# Shaping a nanobody against a phosphopantetheine-binding protein

Our starting design is a nanobody: EVQLVESGGGLVQPGRSLTLSCAASGFNVRYYAVGWYRQAPGKQRELVAAIVGDRIEYADSVKGRFTISRDNAKNSIYLQMNSLRPEDTALYYCAKIKNPYADWEDVSNVDYWGQGTQVTVSS

Its target is a phosphopantetheine-binding protein: MNSPWDPRFEALMRAALRLLEPDEPLLPDLPTTDYGLDSLAMVELLLGIEETYGIWIPDDVVEPGLFATPEMLWNTVAELCGSDSSSMT

Modelled complex:
């Protein structure tokens, strides 16, 4: 099972999901709230994403379900960056 | 591929106006900090104006005379330059800024530069 995101996104998610063990895989459909993603962690995660990818995420993009799983968040980040997450050679 | 293409430079008399345009491709200007920098002969490249979301920053030397704007539909940014002075003479660069929360005056915080458009203000 391949991760759909780059290592920088992986690191950001793991920092926000304090209940995810280091050797536990970050699954695309992982229920983030079960792994400790609360409101403060969501804000910190968004800021980390903006700094890492150099983007500014408008309020109308931040929907309640944005953080439900890692793949939902990544799909939005990738769209805002204007790049395909599965790049072609 | 990120590209930034400036246009609208030229020779103008002091006190006149000029509008610079920058067409961006390879990224959406709506989601990034973008701006204008300039380099006069023998000087360091310096911030003129930059924008992200609702936040705008101007260099002190251009406040009240220059206005930056963004057109998301055309994926472009503009610099309206009024009351031009000889000291505004420089090569003007469109830029995509790396980190919207770092110092925009720091040129190491620029990710991509355009090729520049020359503005010359002289009688």
């Amino acid at each position: 099972m391949n991760s759909p995101w780059d290592p920088r996104f992986e690191a950001l998610m793991r920092a926000a999901l304090r209940l995810l063990e280091p050797d536990e895989p970050l699954l695309p459909d992982l229920p983030t709230t079960d792994y400790g993603l609360d409101s403060l962690a969501m804000v910190e995660l968004l800021l980390g994403i903006e700094e890492t990818y150099g983007i500014w995420i408008p309020d109308d993009v931040v929907e309640p379900g944005l953080f439900a799983t890692p793949e939902m968040l990544w799909n939005t980040v990738a769209e805002l960056c204007g790049s395909d997450s599965s790049s072609m050679t | 591929e990120v590209q930034l293409v400036e246009s609208g430079g030229g020779l103008v008399q002091p006190g006149r106006s000029l509008t610079l345009s920058c067409a961006a491709s390879g990224f959406n200007v709506r989601y990034y900090a973008v701006g204008w920098y300039r380099q006069a002969p023998g000087k360091q490249r310096e911030l003129v104006a930059a924008i992200v979301g609702d936040r705008i920053e101007y260099a002190d030397s251009v406040k009240g005379r220059f206005t930056i704007s963004r057109d998301n539909a055309k994926n472009s940014i503009y610099l309206q330059m009024n009351s031009l002075r000889p000291e505004d003479t420089a090569l003007y660069y469109c830029a995509k800024i790396k980190n919207p929360y770092a110092d925009w005056e720091d040129v190491s915080n620029v990710d991509y530069w355009g090729q520049g458009t020359q503005v010359t203000v002289s009688s």

All structures and binding outcomes here are computed, not measured. Residues are numbered sequentially along each chain, not by an antibody scheme.

All three binding loops touch the target. In the binder's CDR1, Arg30 forms a salt bridge with target Asp60 and rests on Pro58. Binder Tyr31 makes a backbone-to-backbone hydrogen bond with target Trp56 and lies against Pro58 and Leu80, while binder Tyr32 covers target Gly54 and Ile55. In CDR2, Val52 leans on target Trp56. In CDR3, Asn99 meets target Glu51, Pro100 meets target Gly54, and Tyr101 lies against the target's helical Leu47 and Glu50, hydrogen bonding to the latter.

## Trial 1. V29S/Y32H/V52P

V29S/Y32H/V52P gives a predicted worse binder than the start. The variant cannot be placed reliably, so its contacts are unknown. Binder Val29 has no stable contact to lose, but histidine and proline may disturb the packing on target Gly54, Ile55 and Trp56.

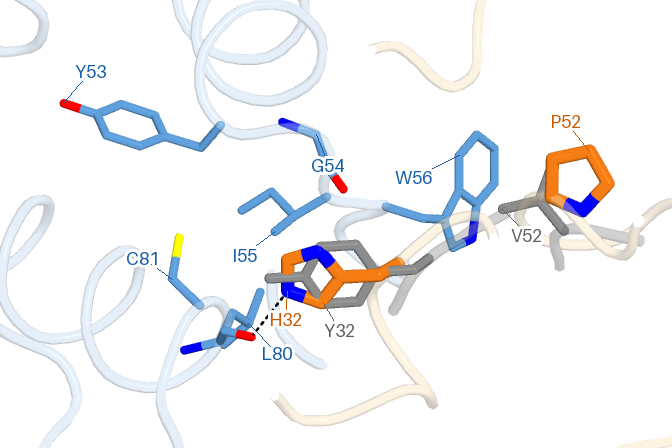
Y32H and V52P near target Gly54, Ile55 and Trp56, with old side chains gray, new ones orange and target residues blue. Here and below, any dashes link polar atoms that lie close in one sampled model; some don't hold up in repeat predictions, and the text doesn't count them.

## Trial 2. R30T/Y31R/Y101H

The R30T/Y31R/Y101H variant looks like a step backward in the prediction. No dependable pose emerges. Threonine cannot keep the salt bridge to target Asp60, and two contacting tyrosines go with it, so we cannot blame any one replacement.

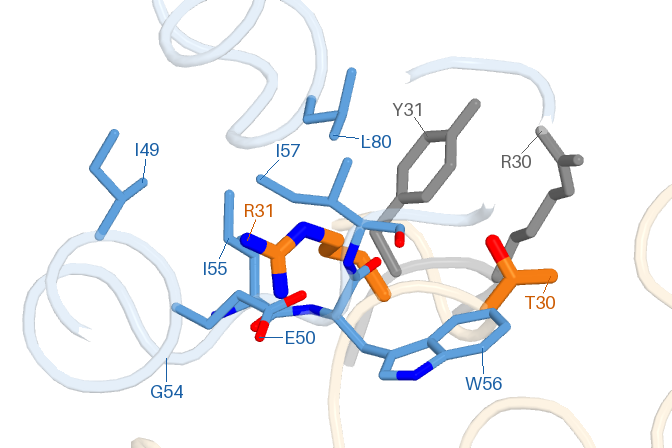
Y31R and R30T, overlaid on the earlier pose, with target Trp56, Ile57 and Leu80.

## Trial 3. R30I

Against the best design so far, still the start, R30I likely loses on predicted binding. Its placement is uncertain. Isoleucine could in principle touch target Pro58, but it has no charge to offer Asp60, which suggests that the salt bridge helps hold the starting pose.

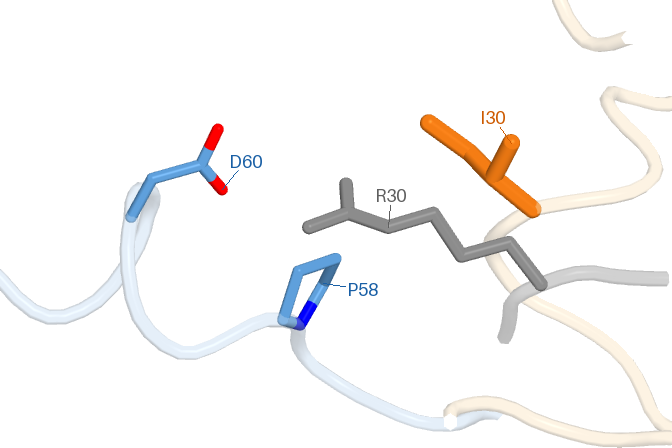
R30I beside target Pro58 and Asp60.

## Trial 4. Y31F/G53V/Y101W

With Y31F/G53V/Y101W, computed binding comes out far weaker than for the best design so far. The model finds no convincing arrangement. Tryptophan lacks the hydroxyl that Tyr101 can offer target Glu50, and valine adds bulk where binder Gly53 only grazes target Trp56. Either may hurt, as may losing the hydroxyl of binder Tyr31.

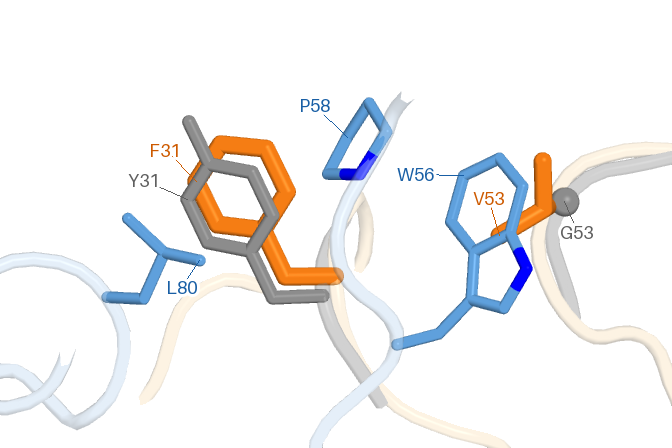
Y31F and G53V, overlaid on the earlier pose, with target Trp56, Pro58 and Leu80.

## Trial 5. R30Y

R30Y is predicted to make a worse binder. We have no trustworthy contacts for the tyrosine. It is large and can hydrogen bond, but a neutral ring is probably a poor substitute for arginine opposite negatively charged target Asp60.

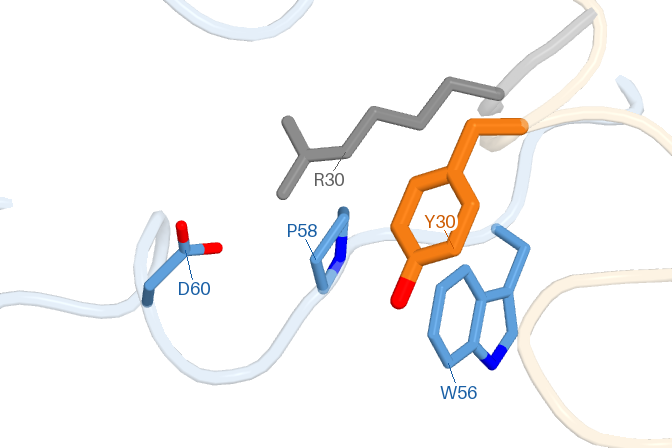
R30Y, overlaid on the earlier pose, with target Trp56, Pro58 and Asp60.

## Trial 6. N99L

The N99L variant looks like a large step backward in the model. Its pose is unresolved. Binder Asn99 sits against target Glu51, and leucine exchanges its amide for a hydrocarbon of similar size. We can infer that this acidic spot prefers a polar neighbor.

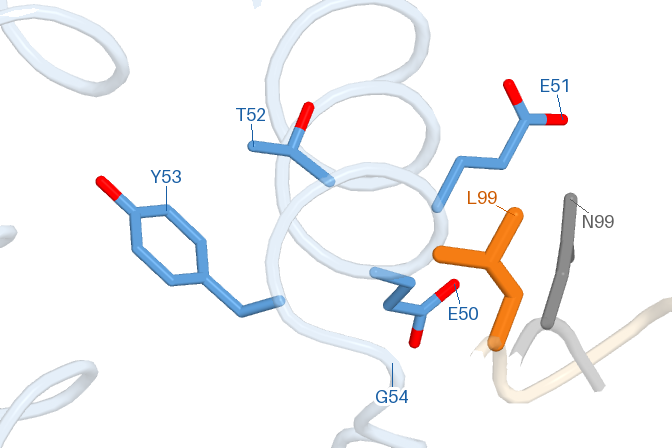
N99L, overlaid on the earlier pose, with target Glu50, Glu51 and Gly54.

## Trial 7. R30H

Against the best design so far, R30H loses heavily on predicted binding. Histidine is shorter than arginine and mostly neutral, so, like isoleucine and tyrosine, it presumably gives up the salt bridge to target Asp60. Without a reliable pose, contacts cannot explain why it fares worse than they do.

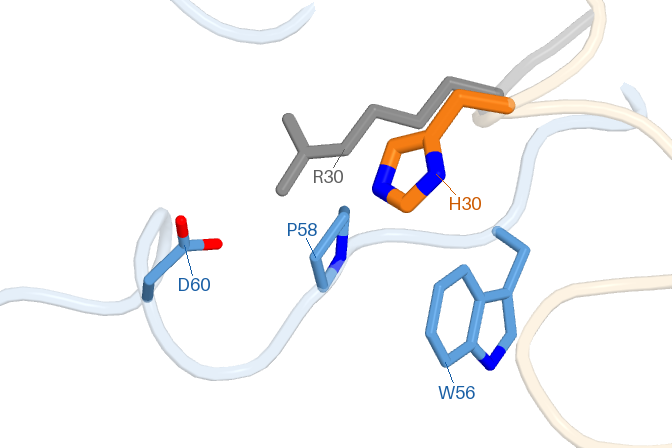
R30H, overlaid on the earlier pose, with target Trp56, Pro58 and Asp60.

## Trial 8. G53N

With G53N, modelled binding comes out weaker than for the best design so far. Binder Gly53 just brushes target Trp56, and the variant's position is unclear. There may be little room for a side chain, or the loop may need glycine's backbone freedom.

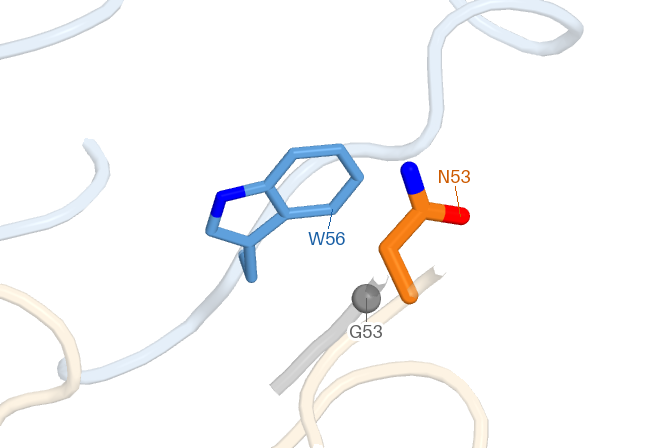
G53N beside target Trp56.

## Trial 9. Y32V/G53M/P100L

Y32V/G53M/P100L yields a much worse binder by prediction. It has no settled pose. The replacements remove the ring over target Gly54 and Ile55, add bulk near Trp56 and release a proline's constraint on CDR3. Any of these could contribute.

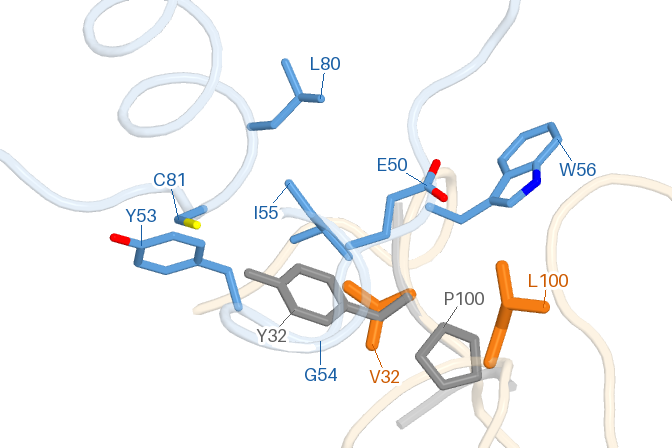
Y32V and P100L, overlaid on the earlier pose, with target Glu50, Gly54 and Ile55.

## Trial 10. Y32F

The Y32F variant looks like an improvement in the prediction and becomes the best design so far. Phenylalanine covers target Gly54 and Ile55 just as tyrosine does, so the contacts alone do not explain the gain. The only chemical difference is a hydroxyl, which may be costly to bury against this largely nonpolar patch.

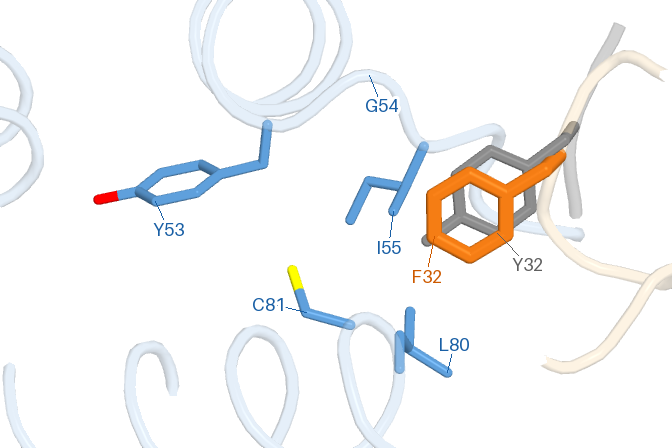
Y32F with target Gly54, Ile55, Leu80 and Cys81.

## Trial 11. F32Y/V52A/Y101R

Against the best design so far, F32Y/V52A/Y101R likely loses on computed binding. Binder Tyr32 keeps the same partners, and the smaller Ala52 still touches target Trp56. Binder Arg101 replaces a hydrogen bond to target Glu50 with a salt bridge, and both it and Pro100 now meet target Trp56. Binder Arg30 loses its packing on target Pro58.

A new salt bridge therefore does not guarantee a gain. Undoing Y32F plausibly accounts for part of the loss.

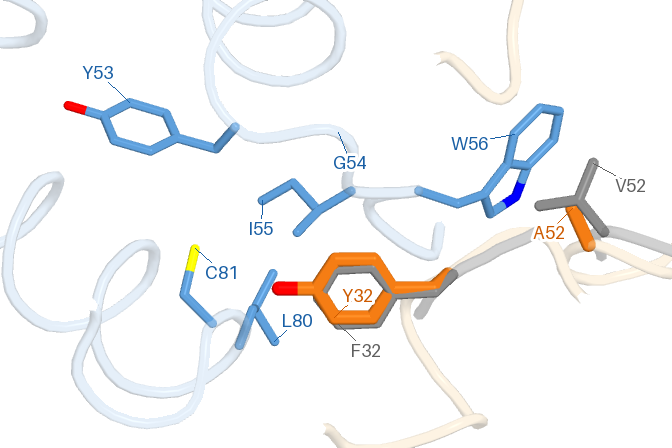
F32Y and V52A with target Gly54, Ile55 and Trp56.

## Trial 12. E57K/K98L/P100Q

With E57K/K98L/P100Q, predicted binding comes out stronger than for the best design so far, and all three replacements are carried forward. Binder position 57 has no steady contact before or after, and position 98 still only skims target Gly54. Where binder Pro100 rested on target Gly54, Gln100 hydrogen bonds to target Glu50, a natural pairing of amide and carboxylate.

The pose also shifts. Binder Phe32 reaches target Cys81, and binder Asn99 gains packing on target Gly54 and a hydrogen bond to the Glu51 backbone. Binder Arg30 gives up its packing on target Pro58 and its salt bridge to Asp60, so that bridge appears dispensable in this arrangement. P100Q is a tempting explanation, but it is not tested alone.

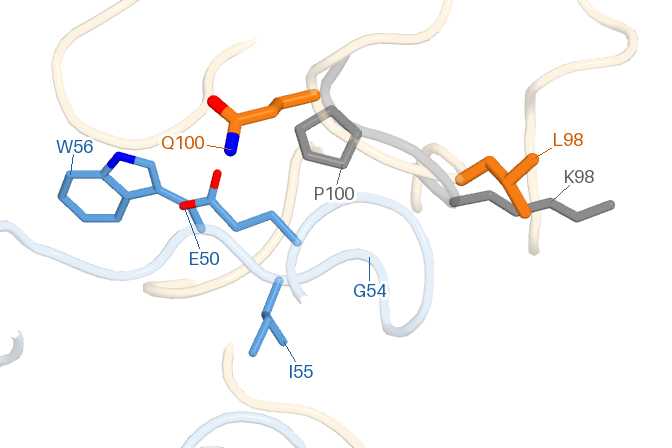
P100Q and K98L with target Glu50, Gly54 and Trp56.

## Trial 13. Y101H

Y101H gives a predicted worse binder. Histidine keeps a hydrogen bond to target Glu50 but loses tyrosine's packing on Glu50 and Glu51. Binder Asn99 also loses its bond to the target backbone. The larger ring seems to support the neighboring loop as well as making its own contacts.

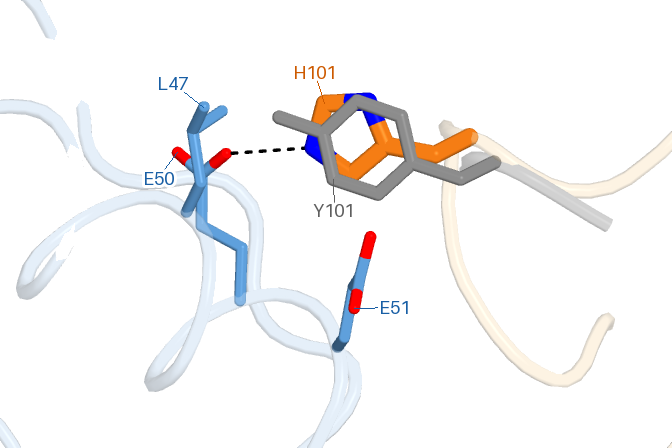
Y101H with target Leu47, Glu50 and Glu51.

## Trial 14. F32L

The F32L variant looks like a major setback in the model. Phenylalanine spans target Gly54, Ile55 and Cys81, whereas leucine reaches only Ile55. Both are hydrophobic, so the patch apparently needs the breadth of a flat ring too.

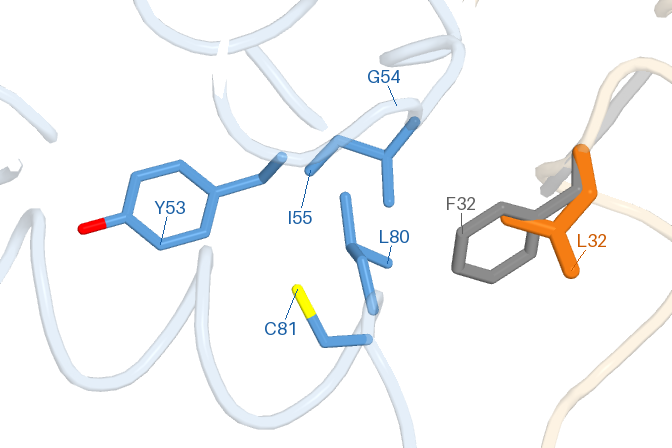
F32L with target Gly54, Ile55 and Cys81.

## Trial 15. R30K/F32Y/Q100P

Against the best design so far, R30K/F32Y/Q100P loses by a wide margin on predicted binding. The complex is too uncertain to read. Lysine preserves the charge at a now marginal position, so suspicion falls more on the restored hydroxyl at binder position 32 and on proline, which cannot donate a hydrogen bond to target Glu50.

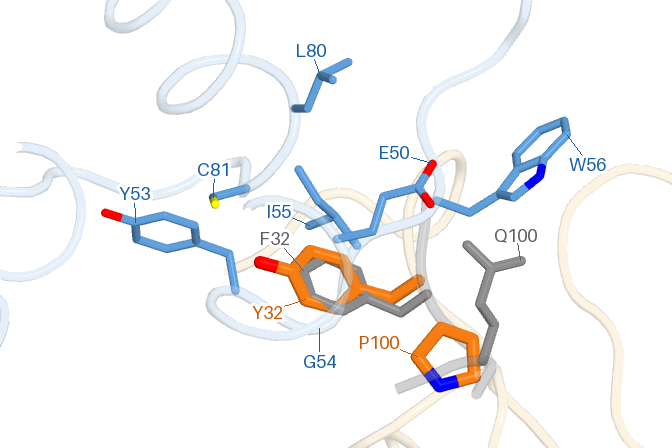
F32Y and Q100P with target Glu50, Gly54, Ile55 and Cys81.

## Trial 16. F32E/L98K/Q100H

With F32E/L98K/Q100H, computed binding comes out far weaker than for the best design so far. No credible pose is found. Glutamate puts a charge where the ring covered target Gly54, Ile55 and Cys81, and histidine may not reproduce glutamine's bond to target Glu50. We cannot separate these effects from the return of binder Lys98.

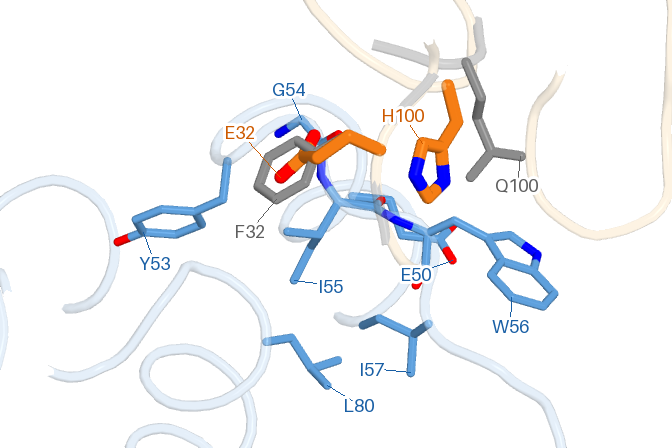
F32E and Q100H, overlaid on the earlier pose, with target Glu50, Gly54 and Ile55.

## Trial 17. N28Q/K57E/A102V

N28Q/K57E/A102V is predicted to make a better binder, and all three replacements are kept. Binder Asn28 has no lasting contact, but Gln28, one methylene longer, hydrogen bonds to the backbone of target Glu79. Binder positions 57 and 102 make no steady contact in either form. The extra reach is a plausible cause, although the trial does not isolate it.

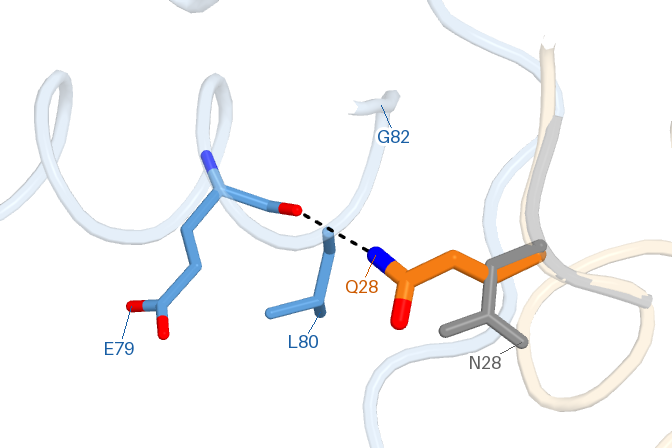
N28Q with target Glu79, Leu80 and Gly82.

## What this target wants

The best design overall comes from trial 17: EVQLVESGGGLVQPGRSLTLSCAASGFQVRYFAVGWYRQAPGKQRELVAAIVGDRIEYADSVKGRFTISRDNAKNSIYLQMNSLRPEDTALYYCAKILNQYVDWEDVSNVDYWGQGTQVTVSS

It carries N28Q/Y32F/K98L/P100Q/A102V, with binder position 57 back at its original glutamate. Its predicted binding is far better than the start's, and its interface is modelled with confidence.

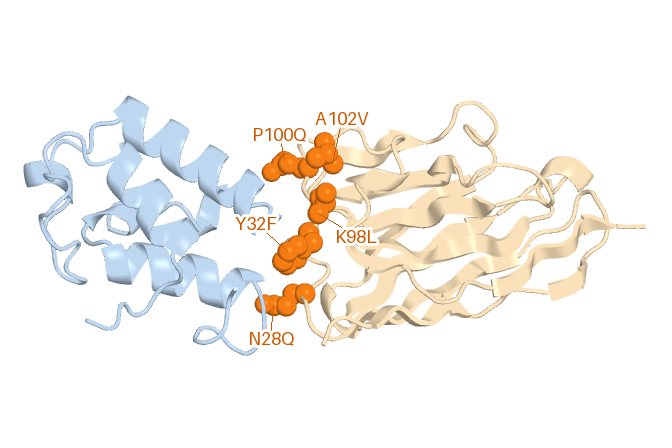
The final complex, with the target pale blue, the binder pale orange and side chains that differ from the start as orange spheres.

The predictions favor nonpolar packing around the target loop from Gly54 to Pro58. At binder position 32, phenylalanine beats both tyrosine and leucine. Alongside it, binder Tyr31 bonds to the backbone of target Trp56 and covers Pro58 and Leu80, while binder Val52 rests on that same tryptophan.

Facing the target's acidic Glu50 and Glu51, the predictions favor neutral hydrogen bond donors: binder Asn99, Gln100 and Tyr101, whose ring also supplies packing. Binder Gln28 adds a bond to the backbone of target Glu79, although the evidence for both glutamines comes from combined replacements.

The predictions also favor keeping binder Arg30 wherever the pose lets it reach target Asp60. They argue against adding a side chain at binder Gly53, putting hydrophobic leucine at position 99, shrinking the ring at 101 or giving up the ring at 32.